# Side-chain replacements in a minibinder for a Superficieibacter hydrolase

The target is an SGNH/GDSL hydrolase family protein from Superficieibacter, possibly a single domain of it.

Target sequence: MKKVVIYSDSISTRNHGNGGYEAKLKAALNLETVYNYAIGSSGLSTTTPNSMVGLIKQYDKIPADADLIIIWHGTNDWYWGSELGHEGDTAVNTFWGGIGYVITQLRKKLPDARIVWGTPIYRWQAPNLTPHTGEAYALPNALGYTLQDYNTVLEKASQRYGFNLIELGKLTNIHKENEDRYLEDHVHPDAKGYDIISHVFASEIKKVCGL

Starting binder sequence: SEEEIQEELLKISQKYKSGELSDEEFFKALAEVMKKYGLTYDEFEFLMAKVLFENPEVREGYWEPMLMFKEYLESQ

Predicted complex (target, then binder):
Amino acid sequence: MKKVVIYSDSISTRNHGNGGYEAKLKAALNLETVYNYAIGSSGLSTTTPNSMVGLIKQYDKIPADADLIIIWHGTNDWYWGSELGHEGDTAVNTFWGGIGYVITQLRKKLPDARIVWGTPIYRWQAPNLTPHTGEAYALPNALGYTLQDYNTVLEKASQRYGFNLIELGKLTNIHKENEDRYLEDHVHPDAKGYDIISHVFASEIKKVCGL
Amino acid sequence: SEEEIQEELLKISQKYKSGELSDEEFFKALAEVMKKYGLTYDEFEFLMAKVLFENPEVREGYWEPMLMFKEYLESQ
Repeated sequence: MKKVVIYSDSISTRNHGNGGYEAKLKAALNLETVYNYAIGSSGLSTTTPNSMVGLIKQYDKIPADADLIIIWHGTNDWYWGSELGHEGDTAVNTFWGGIGYVITQLRKKLPDARIVWGTPIYRWQAPNLTPHTGEAYALPNALGYTLQDYNTVLEKASQRYGFNLIELGKLTNIHKENEDRYLEDHVHPDAKGYDIISHVFASEIKKVCGL
Repeated sequence: SEEEIQEELLKISQKYKSGELSDEEFFKALAEVMKKYGLTYDEFEFLMAKVLFENPEVREGYWEPMLMFKEYLESQ
């Protein structure tokens, strides 16, 4: 119980819902340190702005003392339009290639750290450069991919690389019929949404880490 | 307009990437754009993300500086 690094987008910043989930998660897991490297609107692949791949590749932004790595990316690879790629791809401007790259680099630097990757939650928005607003999991982006397509890649990648996938998209139970109770703008959680996120995330992390 | 803001952010980003601006000069210039247009941090962050997305030549190298800029603003 120890030291955590977070690689994520706006959902992991303090900018929404009375300060996000970070402080609640820190308390629930009795953490000593949280290195929060979340940047709003960022994604995983180098196609996305402020990408996690870029943060690691250009800056080696991996704290040497982290024992838990939280990754929560995918929703903005849908929003901006990362190519999916194929299993085994190394091109970091694809979602597959980006996943393989960051997992490999993180394990090289932190061979004993546990890696958890959260799946995207419900989102209702028009993805970049498209005319229609809708539920991201069913709505094709500019490349013709839905958020479900990115989630399917995460499921397959978790099997290929053996990292822990936490199905936050399902476990938070935020959906079309209740999102106005938990999201402040159809995308970002309000305070009540972050209460659910922090509780579910902490519970799943305890299972993974044997706490 | 958003186009005007994005053009200013692009120019600042180009000067920073070229080495014309130090880290502190970059942060100050970004903060001045936010003040000039009355932007919240979230509005700024999204507009900067669009600039980086649309201009790959400046996209490289802004990941850590964006984290540092957030700290700069909090220290003001």

Every structure and binding outcome described here is computed rather than measured.

## 1. F53→L

The binder receives F53→L, and the predicted outcome is a large decline in binding. In helix 3, F53 rests against target W80. Leucine keeps that contact and adds target P49, while binder D42 trades target N15 for H16. Contact with W80 alone is apparently insufficient, and the aromatic ring may matter. The starting binder remains the baseline.

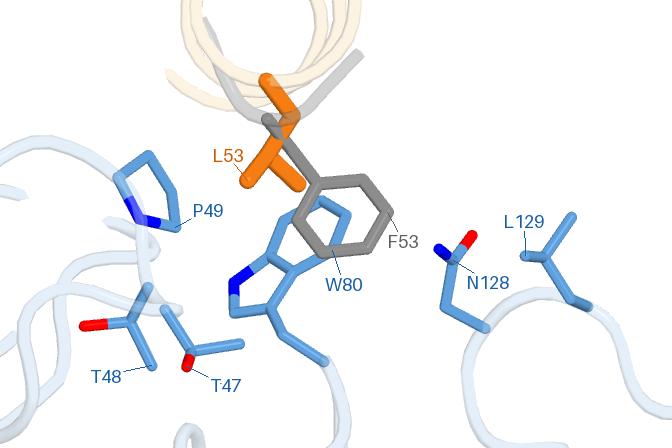
F53→L near target P49 and W80, with the old side chain gray, the new one orange and target residues blue. Throughout, dashed lines are the polar contacts of just the one model drawn; the text counts only contacts that most of the models share.

## 2. A49→I

In terms of predicted binding, A49→I is a large step backward from the baseline. Binder A49, in helix 3, sits against target P49 and W80. With isoleucine, the binder cannot be placed reliably, suggesting too little room for a branched side chain. Alanine stays.

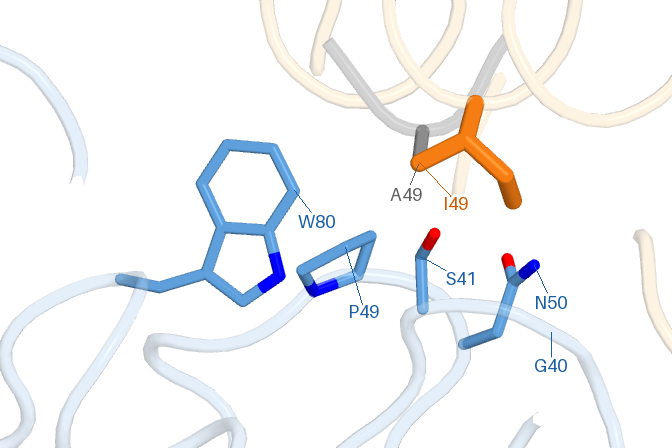
A49→I near target P49, N50 and W80.

## 3. F53→R

Consider F53→R, which is expected to worsen binding greatly. No dependable arrangement of the complex emerges. A flexible, charged side chain is plausibly a poor substitute for a phenyl ring against target W80, and F53 is retained.

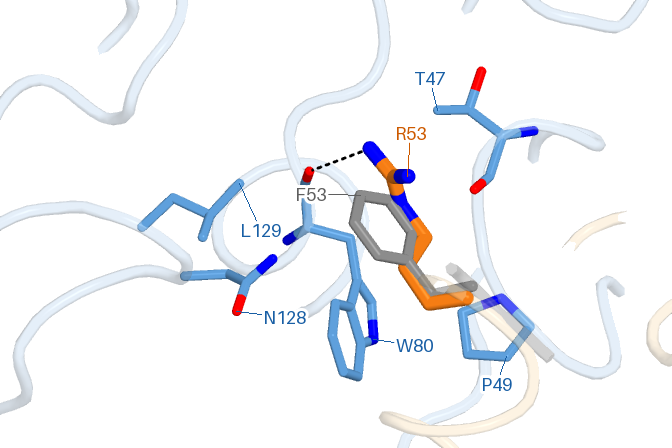
F53→R near target P49, W80 and N128.

## 4. E64→G and M66→A

With E64→G and M66→A in place, predicted binding rises. In helix 4, E64 contacts target Y59 and forms a salt bridge with target K61, whereas glycine only grazes L55 and Y59. M66 skims target I39 and N50, but alanine settles against I39. Binder L52, R59 and L67 gain contacts with target P49, T47 and K61, respectively.

Smaller side chains may let the helix seat better, although neither replacement can be credited separately. Both enter the baseline.

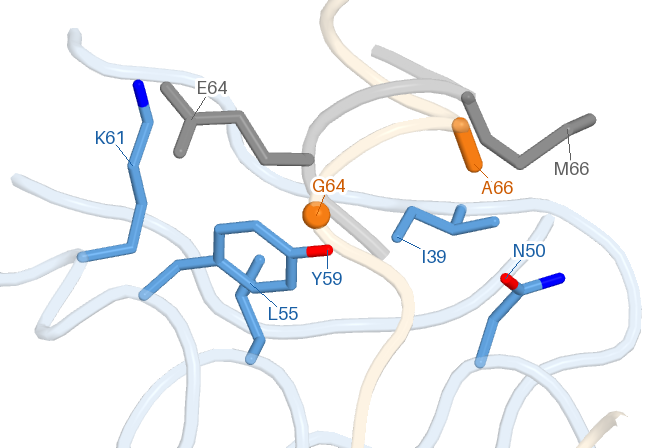
E64→G and M66→A near target I39, Y59 and K61.

## 5. V58→I

The complex bearing V58→I is predicted to be about as tight as the baseline. Neither side chain at this binder loop position engages the target consistently, which fits the neutral result, although binder R59 gains a contact with target P49. Valine is kept.

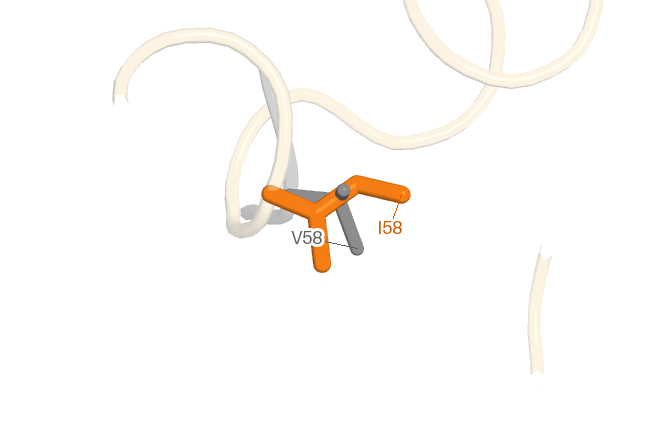
V58→I, with no target residue near enough to draw.

## 6. F46→L and F53→D

Assessed with F46→L and F53→D, the binder falls far below the baseline in predicted binding. Both helix 3 phenylalanines lie against target W80. L46 has no lasting target contact, while D53 still touches W80 and hydrogen-bonds to target Y79. The binder shifts, and its E45 loses a hydrogen bond to the target G40 backbone. The new polar contact seemingly cannot make up for two missing rings. Neither replacement is kept.

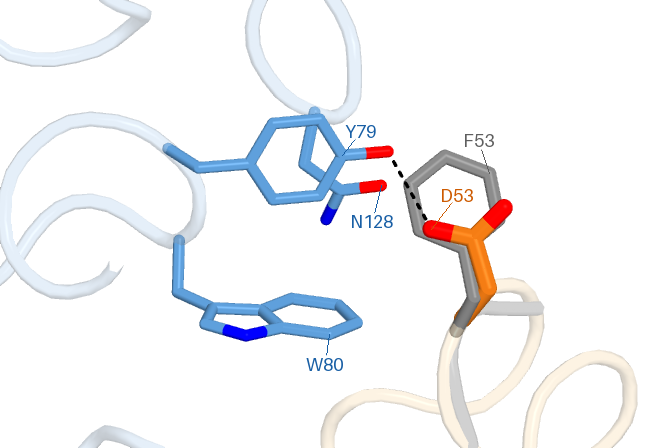
F53→D near target Y79 and W80, with the old binder superimposed on the new pose.

## 7. E45→L and L67→F

The binder receives E45→L and L67→F, and the predicted outcome is a steep decline. In the baseline, E45 of helix 3 hydrogen-bonds to the target G40 backbone, and L67 of helix 4 nestles against target Y37, I39, L55 and K61. The new complex has no reliable geometry. Leucine cannot supply that hydrogen bond, and phenylalanine may crowd its site, but the effects cannot be separated. Both are dropped.

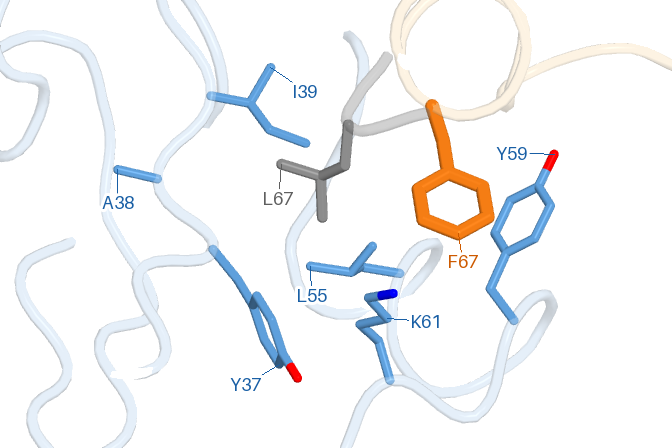
L67→F near target Y37, I39, L55 and K61.

## 8. E45→T and F53→T

In terms of predicted binding, E45→T with F53→T is a major step backward. T45 still touches target G40 but lacks the backbone hydrogen bond, perhaps because it is too short. T53 meets target W80 with much less surface to offer than phenylalanine. Binder D42 gains a hydrogen bond to target H16, evidently without compensating. The baseline stands.

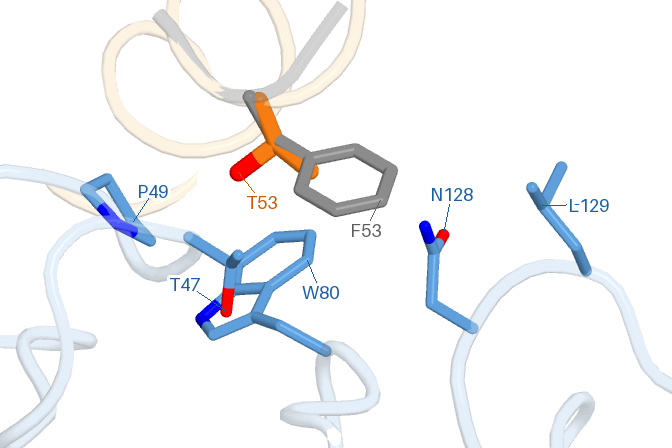
F53→T near target P49 and W80.

## 9. P65→R

Consider P65→R, which is expected to leave binding about the same. Proline and arginine both lean on target Y59 from helix 4, suggesting that this contact does not specifically need proline. P65 is retained.

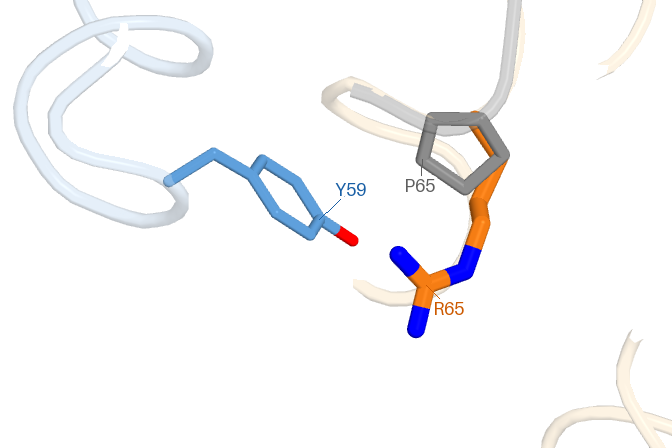
P65→R beside target Y59.

## 10. G61→P and L67→N

With G61→P and L67→N in place, predicted binding falls. In the binder loop, proline makes fuller contact with target Q58 than glycine does. Asparagine, however, gives up leucine's contacts with target Y37, I39, L55 and K61 and only brushes N36. Lost nonpolar packing is a likely cause, though proline may also constrain the loop. Neither is adopted.

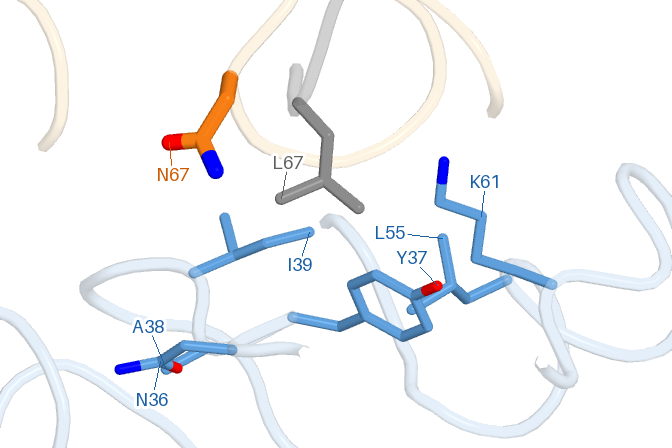
L67→N near target N36, Y37, I39 and L55.

## 11. W63→Q

The complex bearing W63→Q is predicted to be tighter than the baseline. W63, in helix 4, has broad contacts in the starting binder but lies against only target N50 in the current baseline. Glutamine reaches target N50, G54, L55 and Y59. Its slimmer, flexible side chain probably fits this partly polar surface better once positions 64 and 66 are small. Q63 joins the baseline.

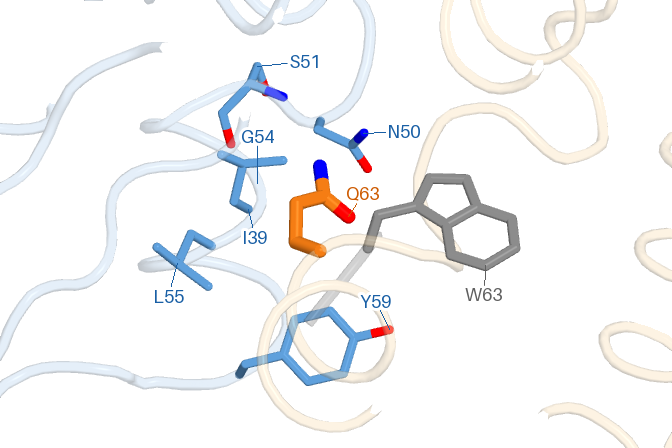
W63→Q near target N50, G54, L55 and Y59.

## 12. E45→P and P65→L

Assessed with E45→P and P65→L, the binder is predicted to underperform the baseline severely. Its position on the target becomes uncertain, so neither E45's bond to target G40 nor P65's contact with target Y59 has a traceable counterpart. Proline cannot make that side-chain hydrogen bond and may distort helix 3, but a contribution from L65 is not excluded. Both are discarded.

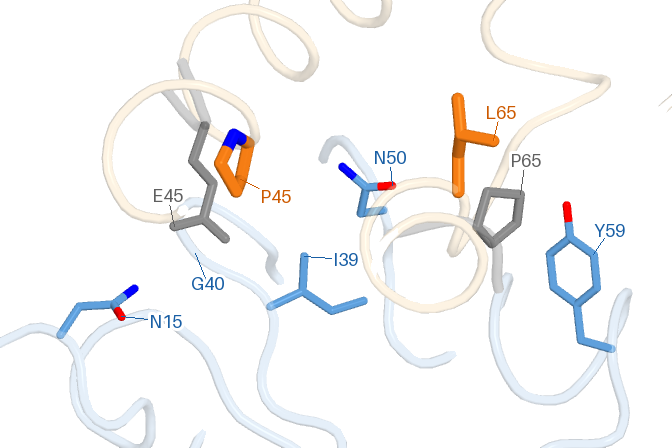
E45→P and P65→L near target G40 and Y59.

## 13. F46→Y and F53→M

The binder receives F46→Y and F53→M, and the predicted outcome is a decline. Y46 preserves contact with target Y79 and W80 and adds a hydrogen bond to Y79. M53 spreads from W80 to target T47, T48 and P49. Meanwhile, binder D42 moves from target N15 to H16, and E45 loses its hydrogen bond to target G40. The local gains may come at the expense of these polar anchors. Both phenylalanines stay.

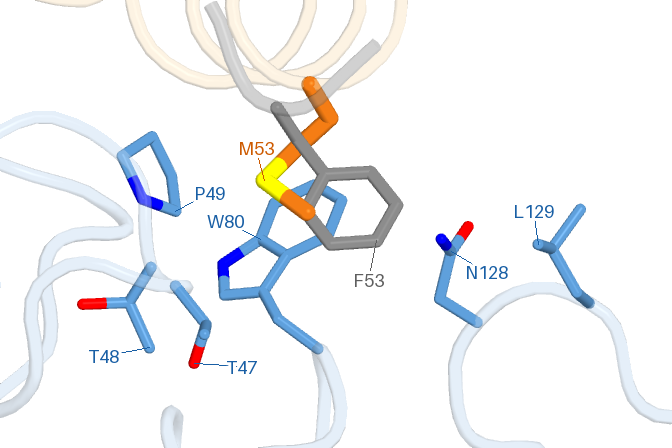
F53→M near target T47, T48, P49 and W80.

## 14. E71→Q

In terms of predicted binding, E71→Q is neither a gain nor a loss. This helix 4 position makes no persistent target contact with either residue, so its charge appears unimportant. The baseline is unchanged.

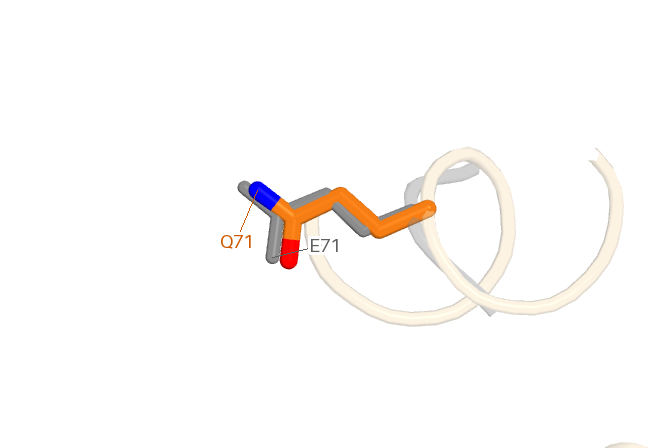
E71→Q, with no target residue within drawing range.

## 15. L67→Y

Consider L67→Y, which is expected to worsen binding. Tyrosine keeps leucine's contacts with target Y37 and K61 but loses I39 and L55. Binder Y62 gains target N50, while A66, R59 and F46 lose target I39, T47 and W80, respectively. The larger, more polar ring probably fits the aliphatic patch poorly and disturbs the wider interface. Leucine is kept.

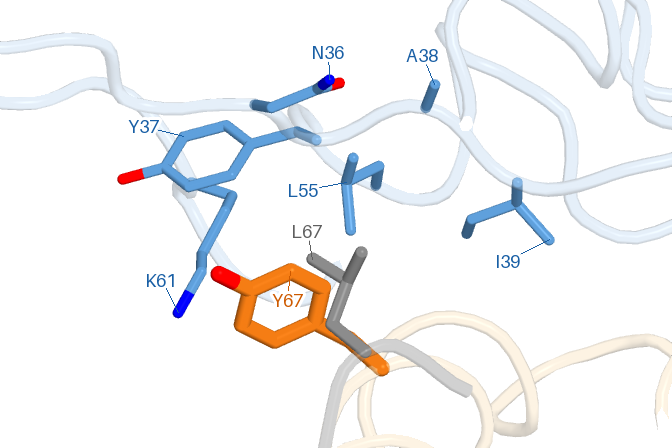
L67→Y near target Y37, I39, L55 and K61.

## 16. F53→K and Q63→W

With F53→K and Q63→W in place, predicted binding falls sharply. K53 still meets target W80, and its backbone hydrogen-bonds to target N128. W63 exchanges glutamine's close contacts for glancing ones with target P49, N50 and Q58. The binder shifts, gaining hydrogen bonds from its Y16 and D23 to target Q58 but losing those from D42 to N15 and E45 to G40. Either replacement could contribute, and neither is kept.

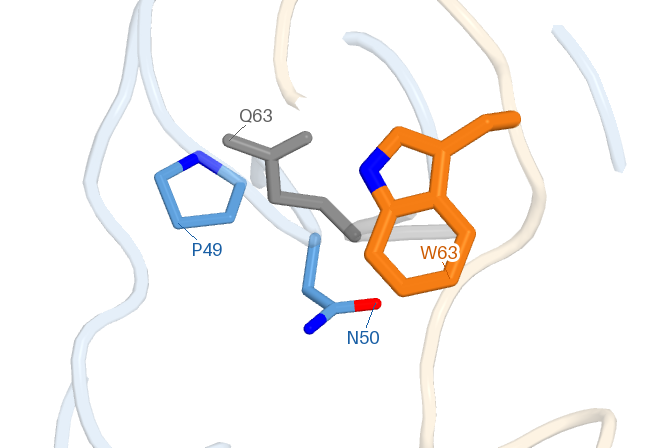
Q63→W near target P49 and N50, with the old binder superimposed on the new pose.

## The final binder and what the target favors

Design 11, carrying W63→Q, E64→G and M66→A, is the best overall. It is predicted to bind far better than the starting binder, with a confidently modelled interface.

Final binder sequence: SEEEIQEELLKISQKYKSGELSDEEFFKALAEVMKKYGLTYDEFEFLMAKVLFENPEVREGYQGPALMFKEYLESQ

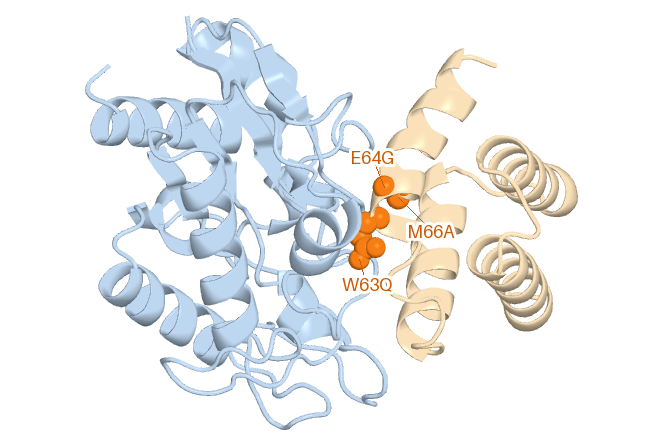
The final complex, with the target pale blue, the binder pale orange and side chains that differ from the start as orange spheres.

On binder helix 3, the predictions favor a small A49 against target P49 and W80, flanked by F46 and F53 around W80. Every design lacking F53 fares worse, though only leucine and arginine are tested alone. The favored designs also retain hydrogen bonds from binder D42 to target N15 and from E45 to the target G40 backbone. E45 is replaced only alongside other positions, so its importance is inferred.

On helix 4, the predictions favor compact side chains: Q63 against target N50, G54, L55 and Y59, the G64 and A66 pair, and aliphatic L67 against target Y37, I39, L55 and K61. The starting salt bridge to K61 appears dispensable, and positions 58, 65 and 71 tolerate the single replacements tried.

The predictions argue against added bulk at 49, nonaromatic residues at 53, aromatic or polar residues at 67, and new contacts gained at the cost of the hydrogen bonds to target N15 and G40.